# Editing a nanobody against a Cellulophaga HPt domain-containing protein

The target is an HPt domain-containing protein from Cellulophaga: MEQPNLNYVNTLADGNQEFLNEFIAIIKKEFPGEVQTYSTGVNTKDHIATADIVHKLKHKFNILGLEKAYGLAVTYEDELREGNFKLDSEFKQILDKITSYLKTI

The starting nanobody, numbered sequentially along its chain: EVQLQESGGGLVQAGGSLRLSCAASGSSISGYDMGWYRQAPGKQREVVAVITSEGDTVYVDSVKGRFTISRDNAKNTVYLQMNSLKPEDTAVYYCNVLRSGGRYVTEWGKGTLVTVSS

Folding the sequences together gives this model.
């Protein structure tokens, strides 16, 4: 089971701790609103809006080193554009894992 | 494979401005996070600014409020607008791009030299 991590962001920061902390702060600031947008899209069955926010969220999966989650998000985004919400439960589990991780950093 | 070319460096007096460009060829930079880095004489290379594929920006403290990173995916180019330049900004400036897994896409090039005179 893969775990969220900061290896990608550390490479962007090139060893600069204050830069890394700023990047983490941006992720923490944006992620809750993106999760809320996802929830709204699912609850209103707006499959296009849901696909659009999944597109944004998968980039944060990549930033947090979640390669398998990124792959699932690519598939899910395509399915959502066709109106298929089948991967919602798995996607929500990934969002919960990230939410919990962000509290520890 | 993405090829990157830095340009726009030069000699400028303190308080002046320069705009650096990072022109990409070979592949689109759409979907990649991009960064500007610099190396002053006798110092290690350091991050200056990053812009994500979604447009979020992060800056090192010493340049906040003075430097702006931006991207133009249609022109396949990333910019660094440098205002209120100081002698301590003197360095060779480099750009690079990250791929999935946290590795730089290209080897570090020659960069573009910025010299800020007092």
């Amino acid at each position: 089971m893969e775990q969220p991590n900061l290896n990608y962001v550390n490479t962007l920061a090139d060893g600069n701790q204050e830069f890394l902390n700023e990047f983490i702060a941006i992720i923490k600031k944006e992620f809750p609103g993106e999760v809320q947008t996802y929830s709204t899209g699912v609850n209103t069955k707006d499959h296009i809006a849901t696909a659009d926010i999944v597109h944004k969220l998968k980039h944060k999966f990549n930033i947090l080193g979640l390669e398998k989650a990124y792959g699932l998000a690519v598939t899910y985004e395509d399915e959502l554009r066709e109106g298929n919400f089948k991967l919602d439960s798995e996607f929500k589990q990934i969002l919960d894992k990230i939410t919990s991780y962000l509290k520890t950093i | 494979e993405v090829q990157l070319q830095e340009s726009g460096g030069g000699l400028v007096q303190a308080g002046g401005s320069l705009r650096l460009s990072c022109a990409a060829s070979g592949s689109s930079i759409s979907g990649y996070d991009m960064g500007w880095y610099r190396q002053a004489p006798g110092k290690q290379r350091e991050v200056v600014a990053v812009i994500t594929s979604e447009g979020d920006t992060v800056y090192v403290d010493s340049v906040k409020g003075r430097f702006t990173i931006s991207r133009d995916n249609a022109k396949n180019t990333v910019y660094l607008q440098m205002n209120s330049l100081k002698p301590e900004d003197t360095a060779v400036y480099y750009c690079n791009v990250l791929r999935s897994g946290g590795r730089y896409v290209t080897e570090w090039g020659k960069g573009t030299l910025v010299t800020v005179s007092s």

All structures, and all verdicts on whether an edit strengthens, weakens or preserves binding, are computed rather than measured.

## 1. Ser53Asp

How does Ser53Asp affect binding? Predicted binding is much weaker than in the reference, the best design so far. In CDR2, Ser53 hydrogen-bonds to target His59, which aspartate only grazes. Binder Arg45 also loses its salt bridge to target Asp14. A carboxylate seems a poor substitute for the small, neutral hydroxyl.

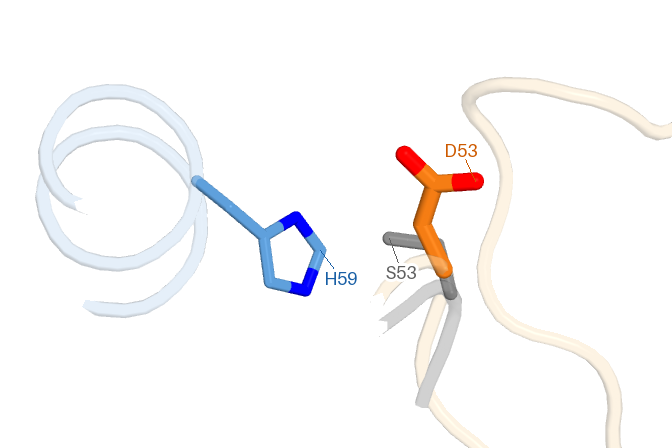
Ser53Asp beside target His59, with the old side chain gray, the new one orange and target residues blue. These views use one predicted model apiece and draw its polar contacts as dashes; the text follows the consensus of the predictions, so the two can differ.

## 2. Thr52Asn

Is Thr52Asn tolerated without loss of affinity? No, predicted affinity falls sharply. Thr52, in CDR2, rests against target Phe23 and His59. The mutant cannot be placed reliably on the target, so its contacts offer no explanation.

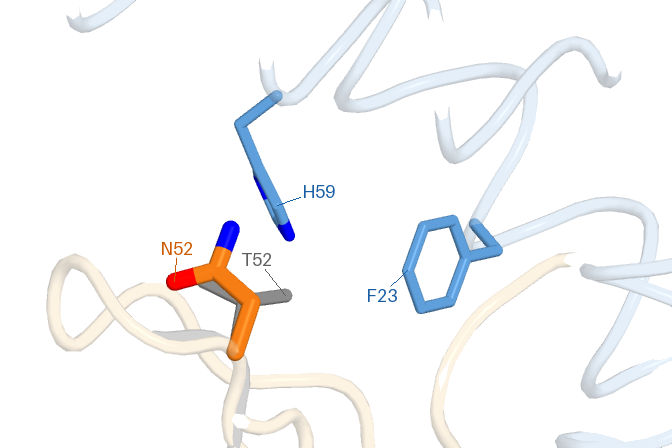
Thr52Asn near target Phe23 and His59, with the mutant laid onto the reference pose.

## 3. Tyr32Phe

Tyr32Phe: keep or toss? Either, since predicted binding hardly changes, and the reference stays. Neither ring makes a lasting target contact from this CDR1 position, so the hydroxyl appears dispensable here. Binder Asp33 and Thr52 lose contacts with target His59 at no evident net cost.

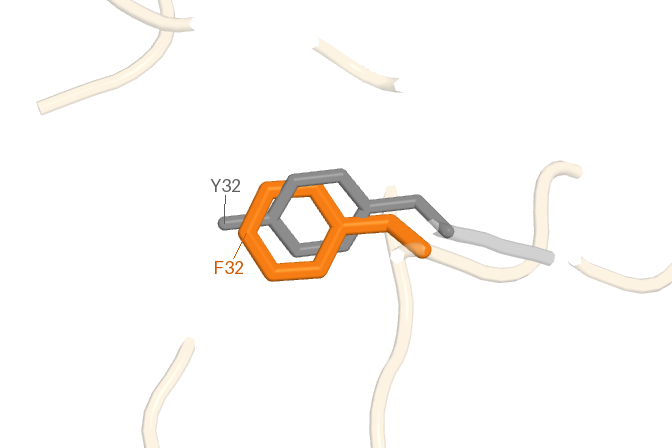
Tyr32Phe, with no target residue close enough to draw.

## 4. Thr52Val

What does Thr52Val do to binding? It greatly impairs predicted binding. Valine has nearly threonine's shape and still lies against target Phe23 and His59, so the contacts do not explain the drop. The missing hydroxyl may matter, perhaps to the loop's conformation.

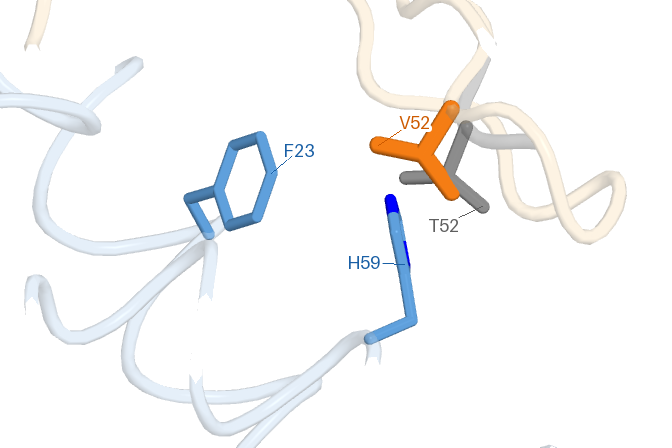
Thr52Val beside target Phe23 and His59.

## 5. Tyr104Leu

Does affinity survive Tyr104Leu? No, the predicted loss is large. Tyr104, in CDR3, lies against target Thr11 and hydrogen-bonds to its backbone. Leucine cannot make that bond and scarcely reaches Thr11, suggesting that both ring and hydroxyl are useful.

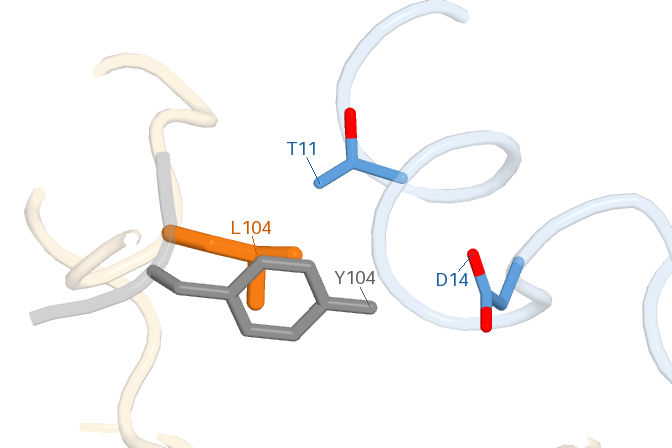
Tyr104Leu near target Thr11 and Asp14.

## 6. Ser53Leu

Ser53Leu: keep or toss, binding-wise? Toss, as predicted binding worsens. Leucine replaces the hydrogen bond to target His59 with nonpolar contact, while framework Tyr37 and Val47 lose their packing against target Asp14 and Asn16. Added bulk apparently does not repay the lost bond.

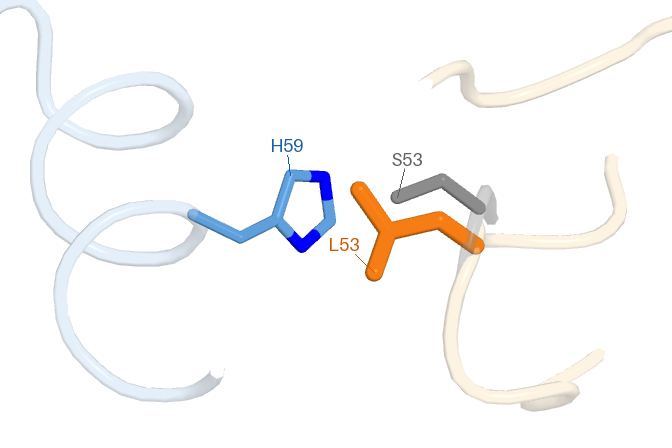
Ser53Leu beside target His59.

## 7. Gly102Arg

How would you characterise binding after Gly102Arg? It is predicted to be about the same, so the reference stands. The backbone of Gly102, in CDR3, hydrogen-bonds to target Thr11. Arginine instead lies against target Glu67 and forms a salt bridge with it, plausibly an even trade.

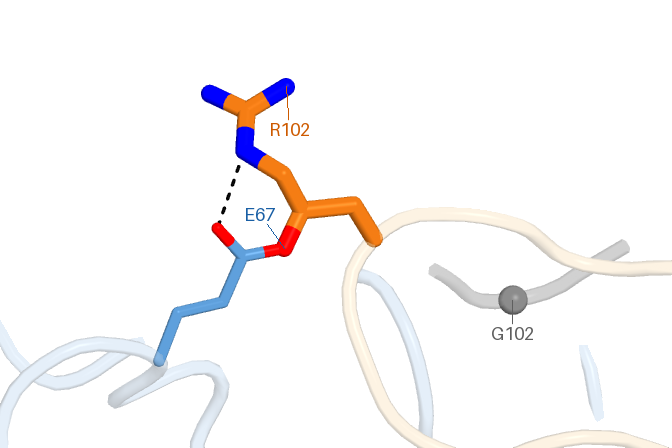
Gly102Arg beside target Glu67, with the reference laid onto the mutant's pose.

## 8. Thr57Trp

Is Thr57Trp tolerated? Yes, with predicted affinity essentially unchanged, though the edit is not carried forward. Threonine and tryptophan both merely brush target Ile26 from CDR2. The large ring seems to find nothing further to grip.

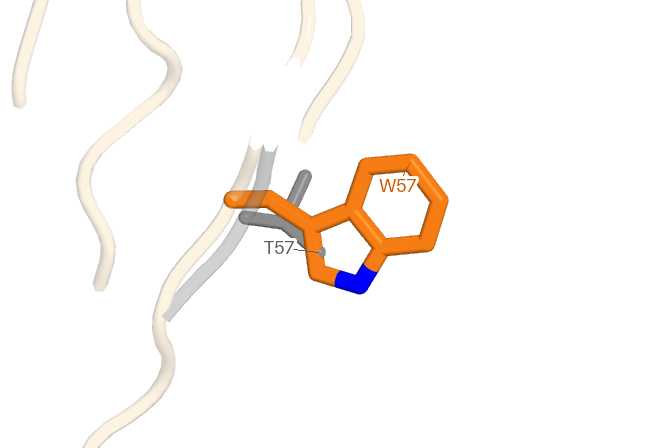
Thr57Trp, with no target residue near enough to show.

## 9. Thr52Ala

Keep or toss Thr52Ala? Toss, because predicted binding is far worse. Alanine removes the hydroxyl and some of the bulk that meets target Phe23 and His59, and the mutant has no trustworthy pose. With asparagine and valine also faring badly, the position seems to need threonine's branched shape and hydroxyl together.

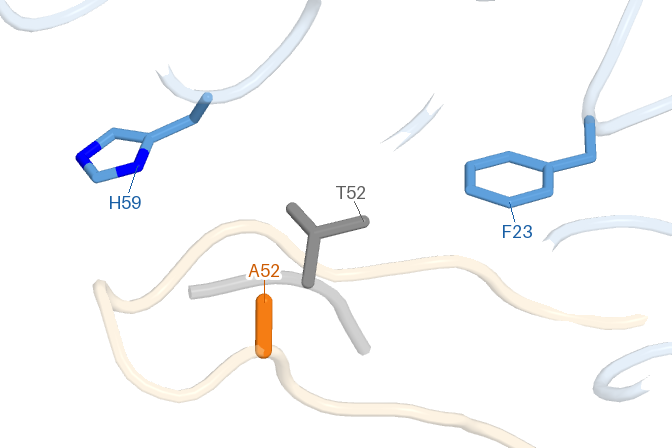
Thr52Ala near target Phe23 and His59.

## 10. Ser53Asn

What is the binding outcome of Ser53Asn? Predicted binding is impaired. Although asparagine can form hydrogen bonds, it hardly meets target His59, and binder Thr52 loses its contact there too. Every replacement so far is larger than serine and loses its bond, suggesting that this pose calls for a short hydroxyl side chain.

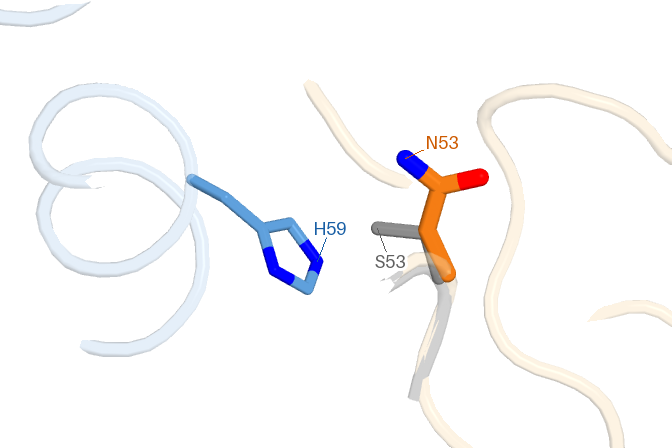
Ser53Asn beside target His59.

## 11. Ser100Pro

Is Ser100Pro tolerated without loss of affinity? Yes, and predicted affinity even improves, making this mutant the reference. Ser100, in CDR3, hydrogen-bonds to target Asn62. Proline gives up that bond but nestles against both Asn62 and target Tyr8. Its ring also restricts the backbone, which may hold the loop in a useful shape.

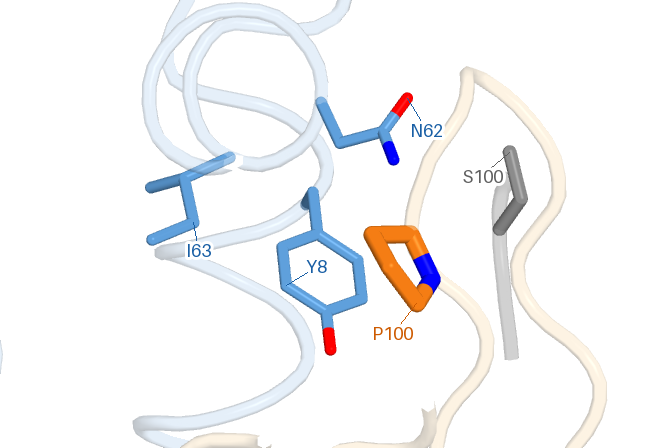
Ser100Pro among target Tyr8, Asn62 and Ile63.

## 12. Pro100Leu

Pro100Leu: keep or toss? Toss, since predicted binding weakens. Leucine still touches target Asn62 but exchanges Tyr8 for the charged Glu67, a less natural partner for a nonpolar group. Proline's advantage probably comes from fit or rigidity more than from hydrophobicity alone.

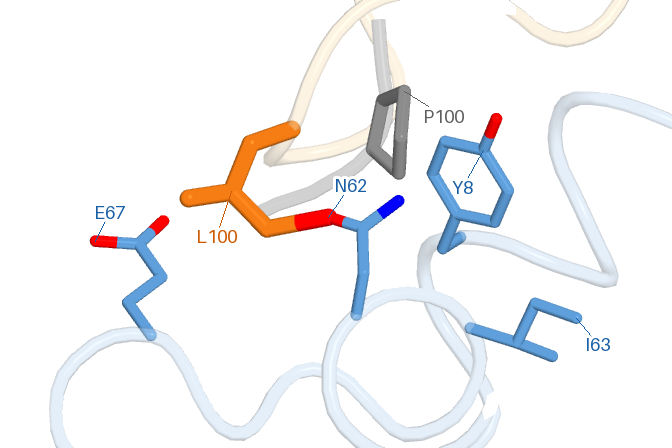
Pro100Leu among target Tyr8, Asn62, Ile63 and Glu67.

## 13. Glu54Asn

How does binding respond to Glu54Asn? Predicted binding improves greatly, and this mutant, which retains Pro100, becomes the reference. In CDR2, Glu54 simply rests on target His59, whereas Asn54 hydrogen-bonds to target Glu30, Glu34 and Lys56. A neutral amide both donates and accepts hydrogen bonds, which likely suits this mixed, mostly acidic patch.

The nanobody also shifts. Its Thr52 gains a hydrogen bond to target Glu30, Tyr32 meets target His59, and Val47 meets target Leu12. Its Asp33 and Tyr37 give up hydrogen bonds to target Tyr8 and the Leu12 backbone, respectively.

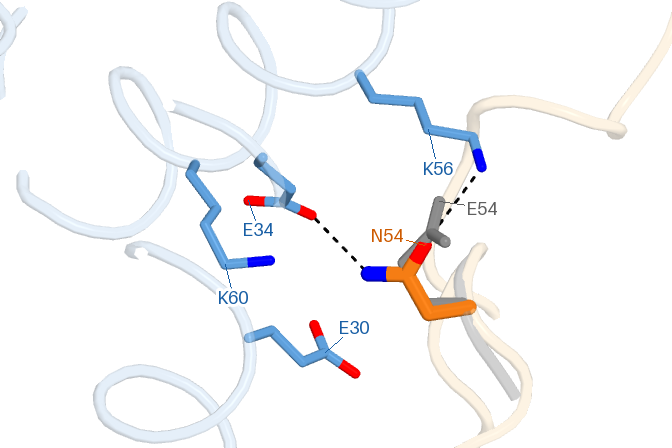
Glu54Asn near target Glu30, Glu34, Lys56 and Lys60, with the previous reference laid onto the new pose.

## 14. Tyr104Arg

Can Tyr104Arg be made without costing affinity? No, predicted affinity drops steeply. In the reference's shifted pose, Tyr104 lies against target Tyr70 and hydrogen-bonds to it. Arginine finds no stable partner, and the nanobody moves, losing the new contacts of its Tyr32, Val47 and Thr52. Tyrosine appears to anchor CDR3 in either pose.

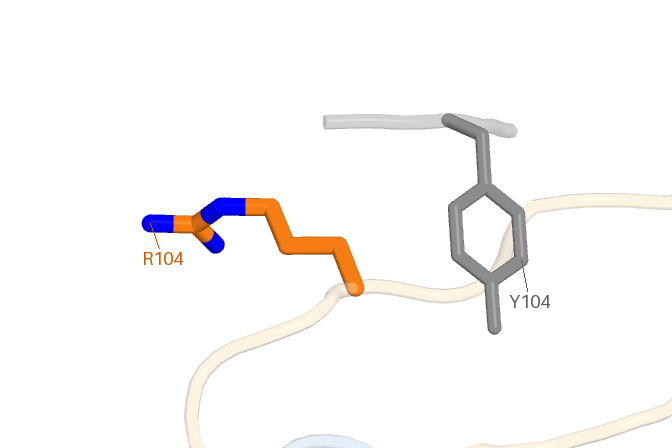
Tyr104Arg, with the reference laid onto the mutant's pose and no target residue close enough to draw.

## 15. Gly102Ser

Gly102Ser: keep or toss, binding-wise? Toss, for predicted binding is much worse. Neither residue holds a target contact, so local contacts do not explain this. The pose shifts, and binder Tyr32, Val47 and Thr52 again lose their new contacts. The reference pose may rely on glycine's backbone freedom, although arginine was tolerated here before Ser100Pro and Glu54Asn.

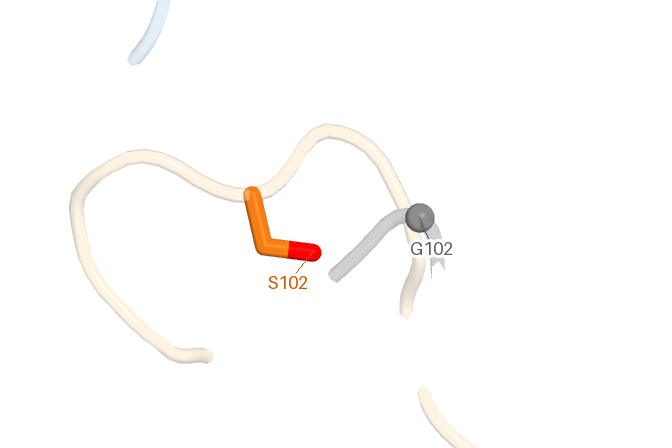
Gly102Ser, with the reference laid onto the mutant's pose and no target residue in range.

## 16. Asn54Asp

How would you describe binding after Asn54Asp? It is predicted to be severely impaired. Aspartate loses the hydrogen bonds to target Glu30, Glu34 and Lys56 and, as the pose shifts, settles on His59 just as glutamate did. Since aspartate is about asparagine's size, the likely causes are its negative charge and the missing hydrogen-bond donor.

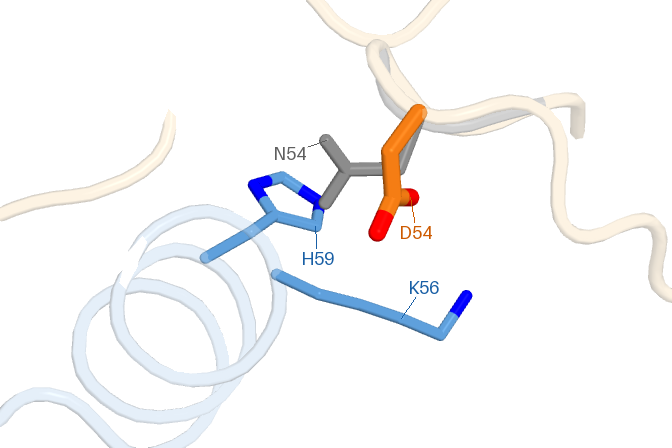
Asn54Asp near target Lys56 and His59, with the reference laid onto the mutant's pose.

## The final design

The best design carries Glu54Asn + Ser100Pro, has a confidently modelled interface and is predicted to bind far better than the start: EVQLQESGGGLVQAGGSLRLSCAASGSSISGYDMGWYRQAPGKQREVVAVITSNGDTVYVDSVKGRFTISRDNAKNTVYLQMNSLKPEDTAVYYCNVLRPGGRYVTEWGKGTLVTVSS

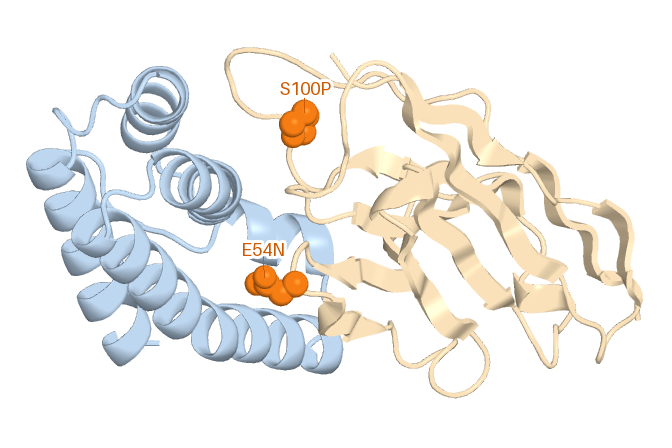
The final complex, with the target pale blue, the binder pale orange and the edited side chains as orange spheres.

## What this target wants

The predictions favor a neutral amide at binder position 54, facing target Glu30, Glu34 and Lys56. They favor threonine at 52, whose hydroxyl finally bonds to Glu30, and serine at 53, though its replacements were tested only in the earlier pose. In CDR3, they favor tyrosine at 104 against target Tyr70, glycine at 102 and proline at 100. The last two make no steady target contact in the final model and may act through loop shape.

Binder Tyr37, Val47, Val50, Val58, Val60 and Leu98 cover a nonpolar helical surface that includes target Tyr8, Leu12, Phe19, Phe23 and Ile26. Binder Asp56 and Lys64 form salt bridges with target Lys29 and Glu22, respectively. None of these positions was edited, so their importance is inferred from the model.

The predictions argue against acids at binder position 54, larger side chains at 53, replacing Thr52 or Tyr104, and serine at 102. Extra bulk at 57 brings no predicted gain.